Biochemist: The target is DNA-directed RNA polymerase subunit RPC12/RpoP from Rhizobium: MPEIHPFKRLRSWTLRTAQDQGQILVVRCDYCRVTYRYLPVDLLELCGDLTLDKVLDRFRCNRCGKKHYLNLKLHFPHGSEYGSLPVRRLKEVRTVAVPIWSEDVLR

The starting 72-residue minibinder is: MKKFKLSIEGFEQEFEIDFKKIKSFYVFPLDGNNAAILYEDANGDLTLIRASKKSAKEFVKFVKENKKEFLQ

In silico complex, binder last:
């Protein structure tokens, strides 16, 4: 019988859970039919530990710009996928300075 | 394999779901009039799909109508 009521194990699954389990994140836009794959370690660095619904909220399709058609899959890679499955990697996170100005008088 | 339609915020899409492979699932509320469908397959892979609450209720009803196929 499928579980219909809330089950805390799955609702509490996070990026850190995915990392500990050896899962990768697969984000697909079903309208544009594009798929991107990410490692939990990279997303943890970018946005910290989040539940799956909050992780998915951080994505927007690069083709249509929408969130509506996005789905998230946590996938256990098969042995044959190692060395061949493309993944996006976090190369760098840049910080930009935001200047804050005030008015004063010349002295 | 069965086809099922889900909608969110007036946008509709169709999924092919092999209900025989679904081990377990949850449906839980999100902000606004939306819900998440979270299911685990036989390989342990987890899938999260967002939908309107109405569409998610229809998904639950559909799964219950086919529940014998999941209890093998």
């Amino acid at each position: 019988m499928p579980e219909i009521h809330p089950f805390k194990r799955l609702r509490s699954w996070t990026l850190r859970t995915a990392q500990d389990q050896g899962q990768i994140l697969v984000v697909r836009c079903d309208y544009c039919r594009v798929t991107y794959r990410y490692l939990p370690v990279d997303l943890l660095e970018l946005c910290g530990d989040l539940t799956l619904d909050k992780v998915l909220d951080r994505f927007r399709c690069n083709r249509c710009g929408k969130k509506h058609y996005l789905n998230l899959k946590l996938h256990f890679p098969h042995g044959s996928e190692y060395g061949s499955l493309p993944v996006r990697r976090l190369k760098e996170v840049r910080t930009v300075a935001v200047p804050i100005w005030s008015e004063d008088v010349l002295r | 394999m069965k086809k099922f339609k889900l909608s969110i915020e007036g946008f509709e899409q169709e999924f092919e779901i092999d209900f025989k492979k679904i081990k377990s699932f949850y449906v839980f509320p999100l902000d606004g009039n939306n819900a998440a469908i979270l299911y685990e397959d036989a390989n342990g892979d987890l899938t999260l799909i967002r939908a309107s609450k109405k569409s998610a209720k229809e998904f639950v009803k559909f799964v219950k109508e086919n529940k014998k196929e999941f209890l093998q």

Structural biologist: Every structure and binding outcome here is computed rather than measured.

Biochemist: If we swap in F28V+L48A, does the binder hold onto the target any differently?

Structural biologist: Yes, its predicted hold is far weaker. Both strand residues shrink: position 28 loses target R11, while position 48 trades target L52 and D53 for L56. Backbone pairing with target L72 survives, so lost side-chain packing is a plausible cause.

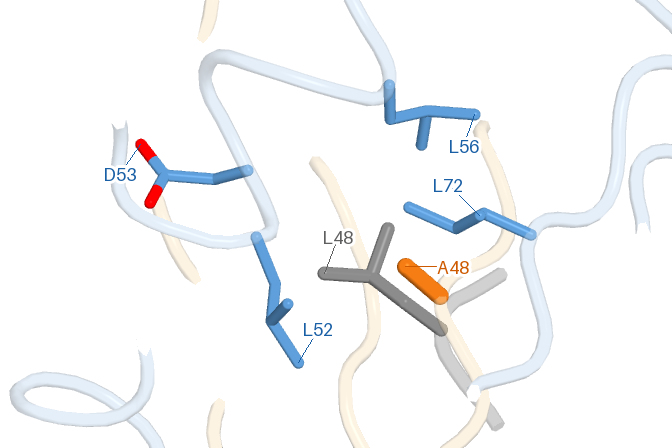
L48A near target L52, D53, L56 and L72, with the old side chain gray, the new one orange and target residues blue. Throughout, dashed lines are the polar contacts of just the one model drawn; only those that persist from model to model count as bonds in the text.

Biochemist: How would binding shift with E9R+D45F?

Structural biologist: It would likely weaken sharply, and no reliable pose emerges. Binder E9 hydrogen-bonds to target H68, while D45 forms a salt bridge with target K73 and hydrogen bonds with H75 and the F76 backbone. Phenylalanine cannot make those bonds, though either substitution could be responsible.

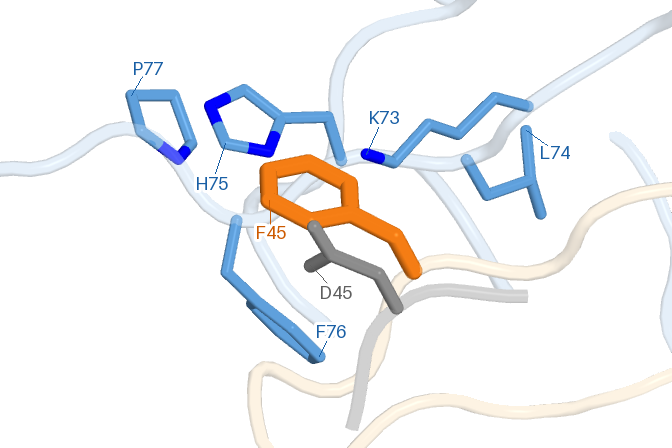
D45F laid onto the earlier pose, near target K73, H75 and F76.

Biochemist: Is L38F+F70I an improvement or a regression?

Structural biologist: A large predicted regression. Strand position 38 still meets target L10, and loop position 70 has no lasting target contact either way. The contacts don't explain the drop.

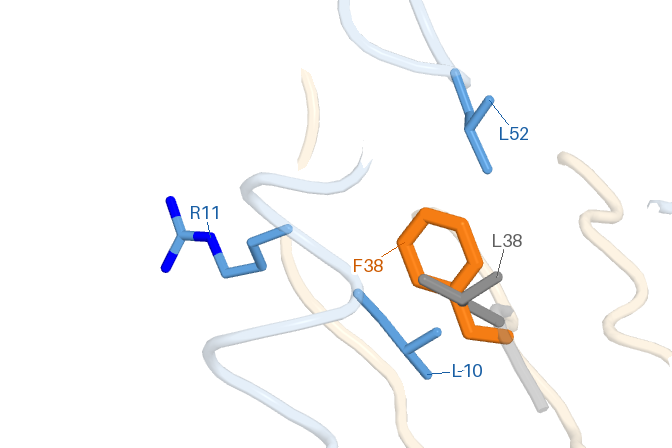
L38F near target L10, R11 and L52.

Biochemist: Does E12T+L48E tend to improve or spoil binding?

Structural biologist: It is predicted to spoil it badly, leaving the pose uncertain. Binder E12 only grazes target Y69, but L48 rests against target L52 and D53. Glutamate there would put a charge beside a hydrophobic residue and a fellow acid, making it the likelier culprit.

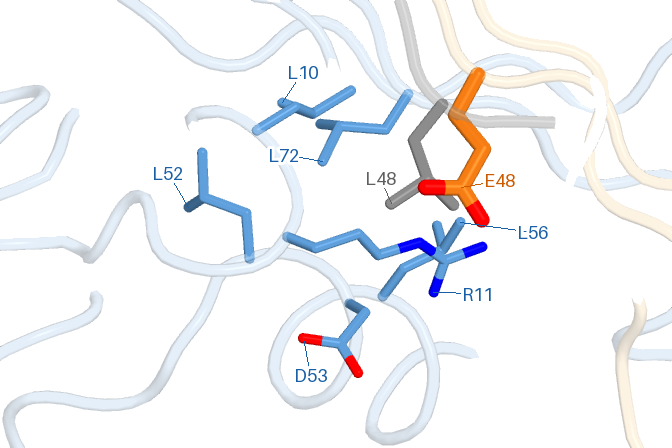
L48E near target L52, D53, L56 and L72.

Biochemist: Does D45Q+L71S change the hold?

Structural biologist: Yes, it loosens in the prediction. Neutral glutamine at 45 gives up the salt bridge and hydrogen bonds, merely brushing target K73 and L74. Binder loop position 71 makes no regular contact, so I suspect the missing charge.

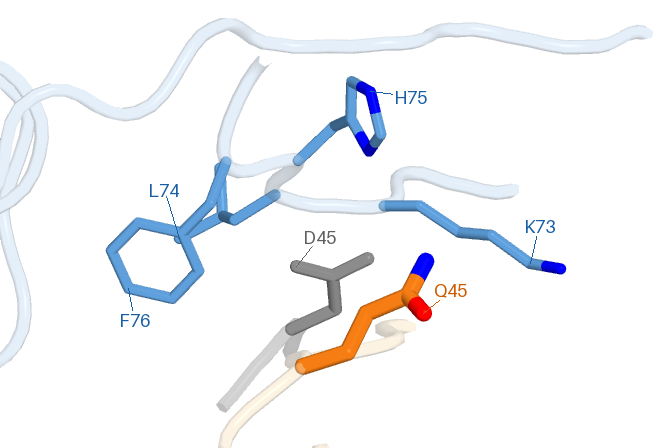
D45Q near target K73, L74, H75 and F76.

Biochemist: How would F25V shift binding?

Structural biologist: It would probably not shift. Binder F25 only skims target E3 and I4. With valine, the strand forms backbone hydrogen bonds to target E3 and H5, but binder Y26 and F28 lose target R11. These changes may cancel.

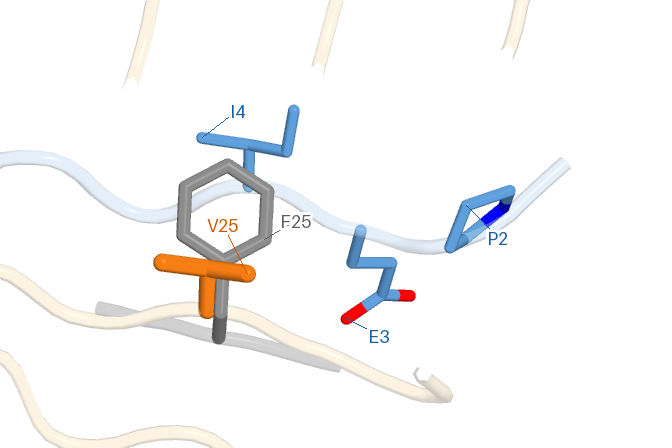
F25V near target P2, E3 and I4.

Biochemist: Is L46A+F70Y a gain or a loss?

Structural biologist: Neither; it is predicted to perform on par. Alanine at 46 keeps the backbone bond to target L74 but loses side-chain contact with L10, W13 and L74. Binder Y70 reaches target M1, and new backbone bonds to the target's N-terminal segment may compensate.

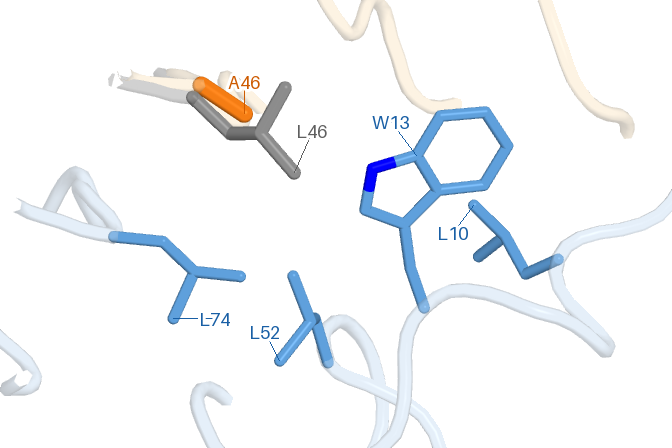
L46A near target L10, W13, L52 and L74.

Biochemist: Does L38R+L46F help or hurt?

Structural biologist: It is expected to hurt considerably. Binder R38 still touches target L10, but brings positive charge near target R11. Binder F46 keeps target W13 and L74 while losing L10. Charge or bulk could be the problem; the pair doesn't separate them.

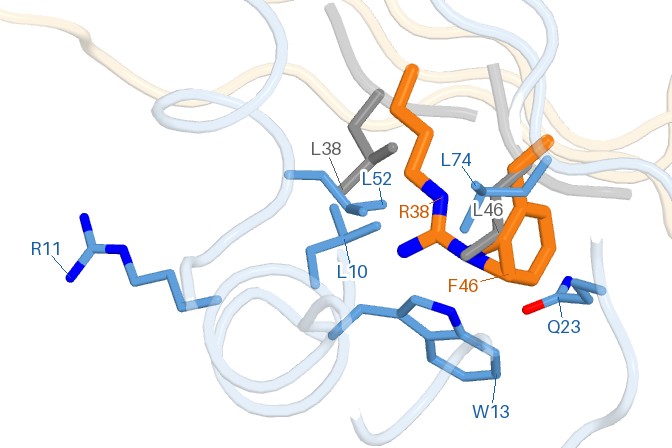
L38R+L46F near target L10, R11, W13 and L74.

Biochemist: With F25K+R50E, does the binder hold on any differently?

Structural biologist: Yes, far less well by prediction, with no dependable pose. Binder F25 has little contact to lose. R50, however, lies against target L56, forms a salt bridge with D57 and hydrogen-bonds to the K67 backbone. Glutamate would plausibly repel target D57.

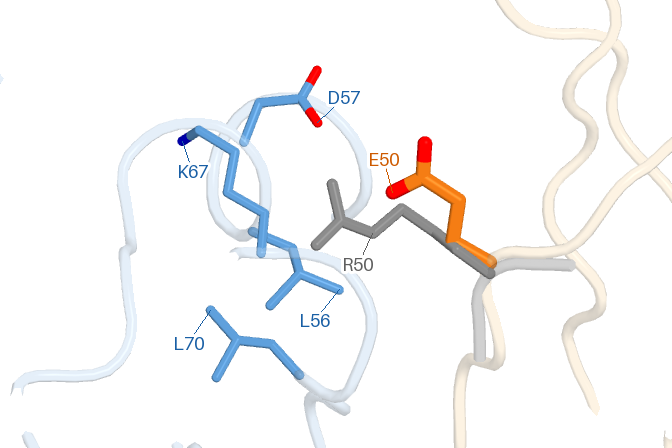
R50E laid onto the earlier pose, near target L56, D57 and K67.

Biochemist: What would D45Q+R50I do to binding?

Structural biologist: It would likely weaken it greatly; again the binder cannot be placed reliably. The pair removes the charges that engage target K73 and D57. Since D45Q retains a pose when paired with L71S, losing R50 probably adds to the damage.

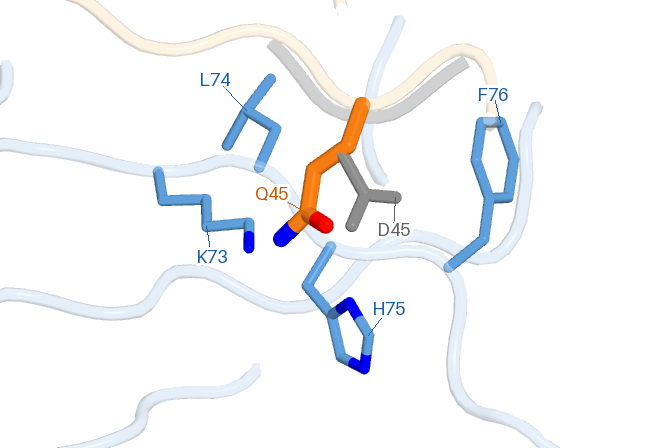
D45Q laid onto the earlier pose, near target K73, H75 and F76.

Biochemist: Is L46I an improvement or a regression?

Structural biologist: A predicted improvement, and it replaces the starting sequence as the best design so far. Isoleucine keeps target L10 and W13 and the backbone bond to L74, though its side chain leaves L74. Elsewhere, binder F11 trades target H68 for Y31, and L48 gains target L56. Isoleucine's branched shape favors strands and may steady this one, but the contacts give no clear explanation.

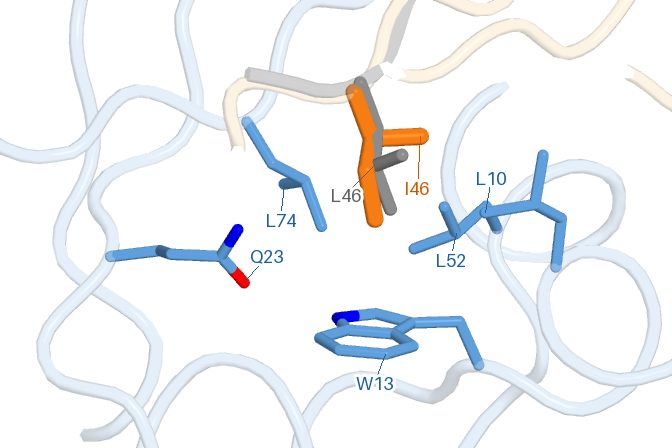
L46I near target L10, W13, L52 and L74.

Biochemist: On that background, does F25Y improve or spoil binding?

Structural biologist: It seems to do neither in the prediction, so F25 stays. Phenylalanine now grazes target F7 and L10, tyrosine only L10, and the added hydroxyl finds no bonding partner.

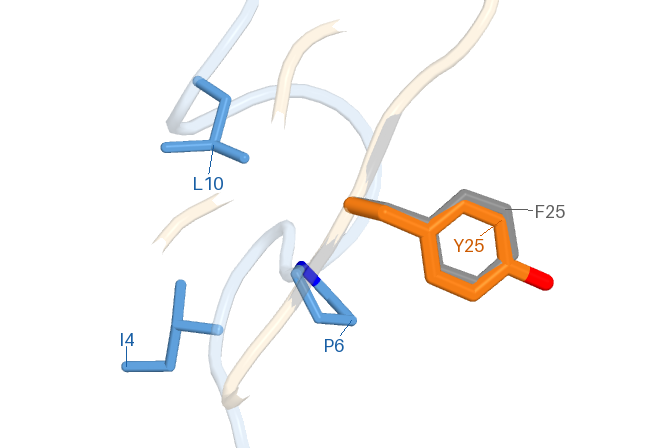
F25Y near target I4, P6 and L10.

Biochemist: Does Y26R+V60I alter the hold?

Structural biologist: Yes, the modelled hold weakens and the pose moves. Binder Y26 lies against target F7, K8 and R11; arginine meets H5 and W13 instead, and binder F28 loses target R11 and D53. Helix residue I60 just brushes target I4. A positive side chain may suit this basic patch less than an aromatic ring does.

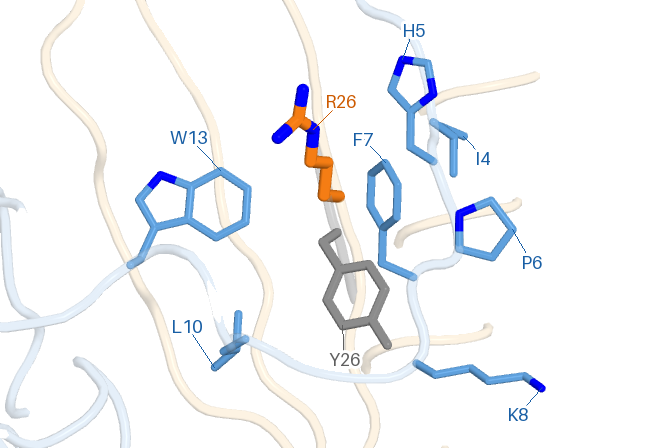
Y26R near target H5, F7, K8 and W13.

Biochemist: How would binding shift with S24E+D45E?

Structural biologist: It would probably strengthen, and both carry forward. Where serine hardly reaches target R9 and L10, binder E24 forms a salt bridge with R9 and rests on L10. E45 preserves aspartate's bonds to target K73, H75 and F76, while its longer chain also lies against F76. Both acids complement nearby positive charge, so either may contribute.

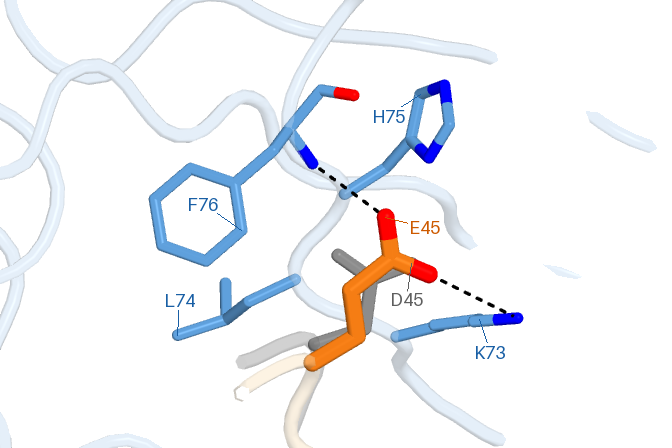
D45E near target K73, L74, H75 and F76.

Biochemist: Is Q13S+K64R better or worse than the best design so far?

Structural biologist: Better, by prediction, and both are kept. Strand position 13 touches target D30 before and after, helix residue R64 now skims target I4, and binder E45 gains target L74. These modest changes don't clearly account for the gain.

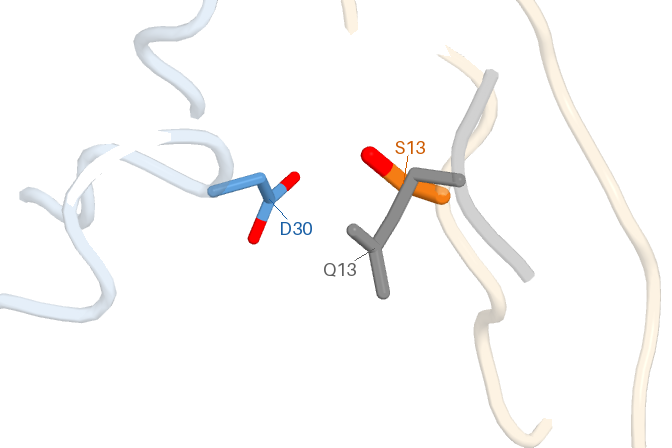
Q13S near target D30.

Biochemist: Does E40A tend to improve or spoil binding?

Structural biologist: It is predicted to spoil it, so E40 stays. Alanine keeps this strand's contact with target L10 but loses the salt bridge to R9. As a lone substitution, it suggests that this charge pair matters even with binder E24 nearby.

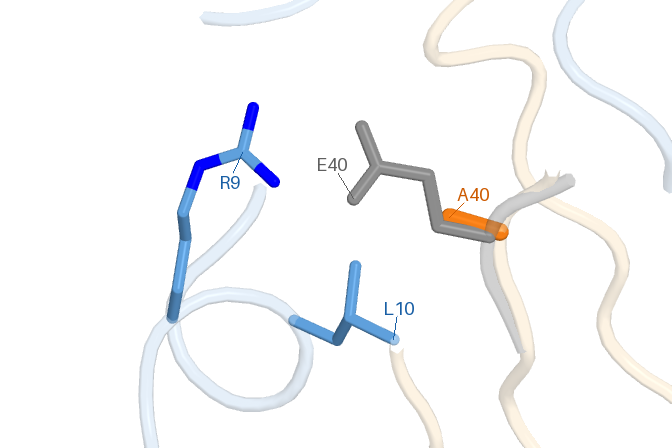
E40A near target R9 and L10.

Biochemist: If we swap in I8V+A36L, does the hold change?

Structural biologist: Not really; the prediction is about level, and neither is kept. The smaller V8 retains target Y69 but loses H68, while L36 gains only glancing contact with target D53 and L56. The pose moves, with binder E24 leaving target R9 and L10 for W13, so gains may offset losses.

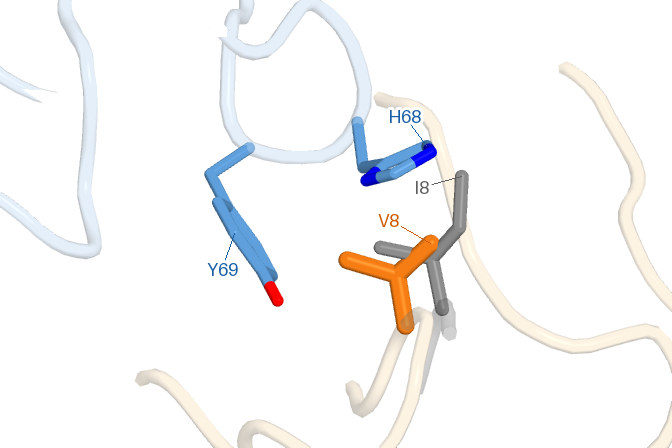
I8V near target H68 and Y69.

Biochemist: How would E40P+R50E shift binding?

Structural biologist: It would likely weaken drastically, with no trustworthy pose. Proline removes the acid facing target R9 and may distort the binder strand. Glutamate at 50 can neither pair with target D57 nor donate arginine's hydrogen bonds to the L56 and K67 backbones.

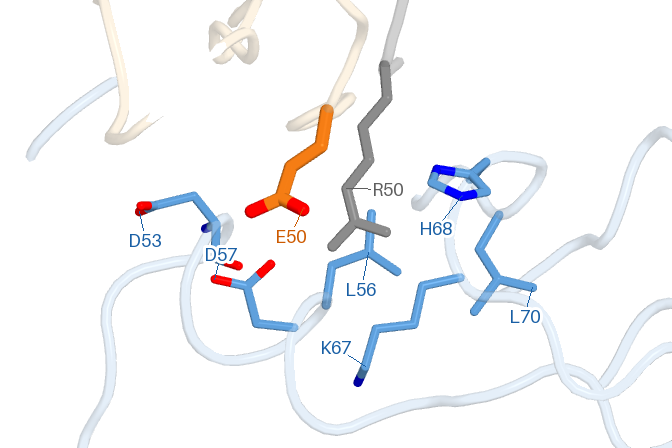
R50E laid onto the earlier pose, near target L56, D57 and K67.

Biochemist: Which design comes out best overall?

Structural biologist: The one carrying Q13S+S24E+D45E+L46I+K64R, with a confidently modelled interface and far better predicted binding than the start: MKKFKLSIEGFESEFEIDFKKIKEFYVFPLDGNNAAILYEDANGEITLIRASKKSAKEFVKFVRENKKEFLQ

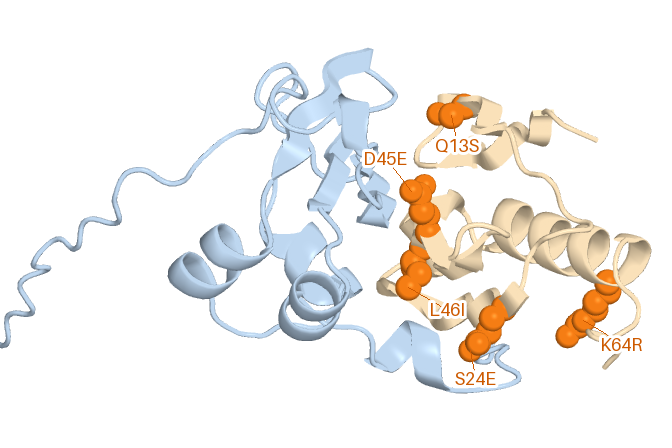
The final complex, with the target pale blue, the binder pale orange and side chains that differ from the start as orange spheres.

Biochemist: What does this target want from a binder?

Structural biologist: The predictions favor a strand whose backbone pairs with target L72 and L74, supported by hydrophobic side chains. That means isoleucine at binder 46 against target L10 and W13, leucine at 48 against target L52 and L56, and leucine at 38 against target L10. Aromatics at binder 26 and 28 cover target R11, while binder I8 and F11 meet target Y69.

Around that core, they favor complementary charges: glutamates at binder 24 and 40 for target R9, an acid at 45 for target K73 and H75, and arginine at 50 for target D57. Binder 25 tolerates valine or tyrosine.

They disfavor removing the charge at binder 40, 45 or 50, shrinking or charging 48, putting phenylalanine or arginine at 38, and placing arginine at 26. Except for position 40, those warnings come from paired substitutions, so the blame on any one residue remains an inference.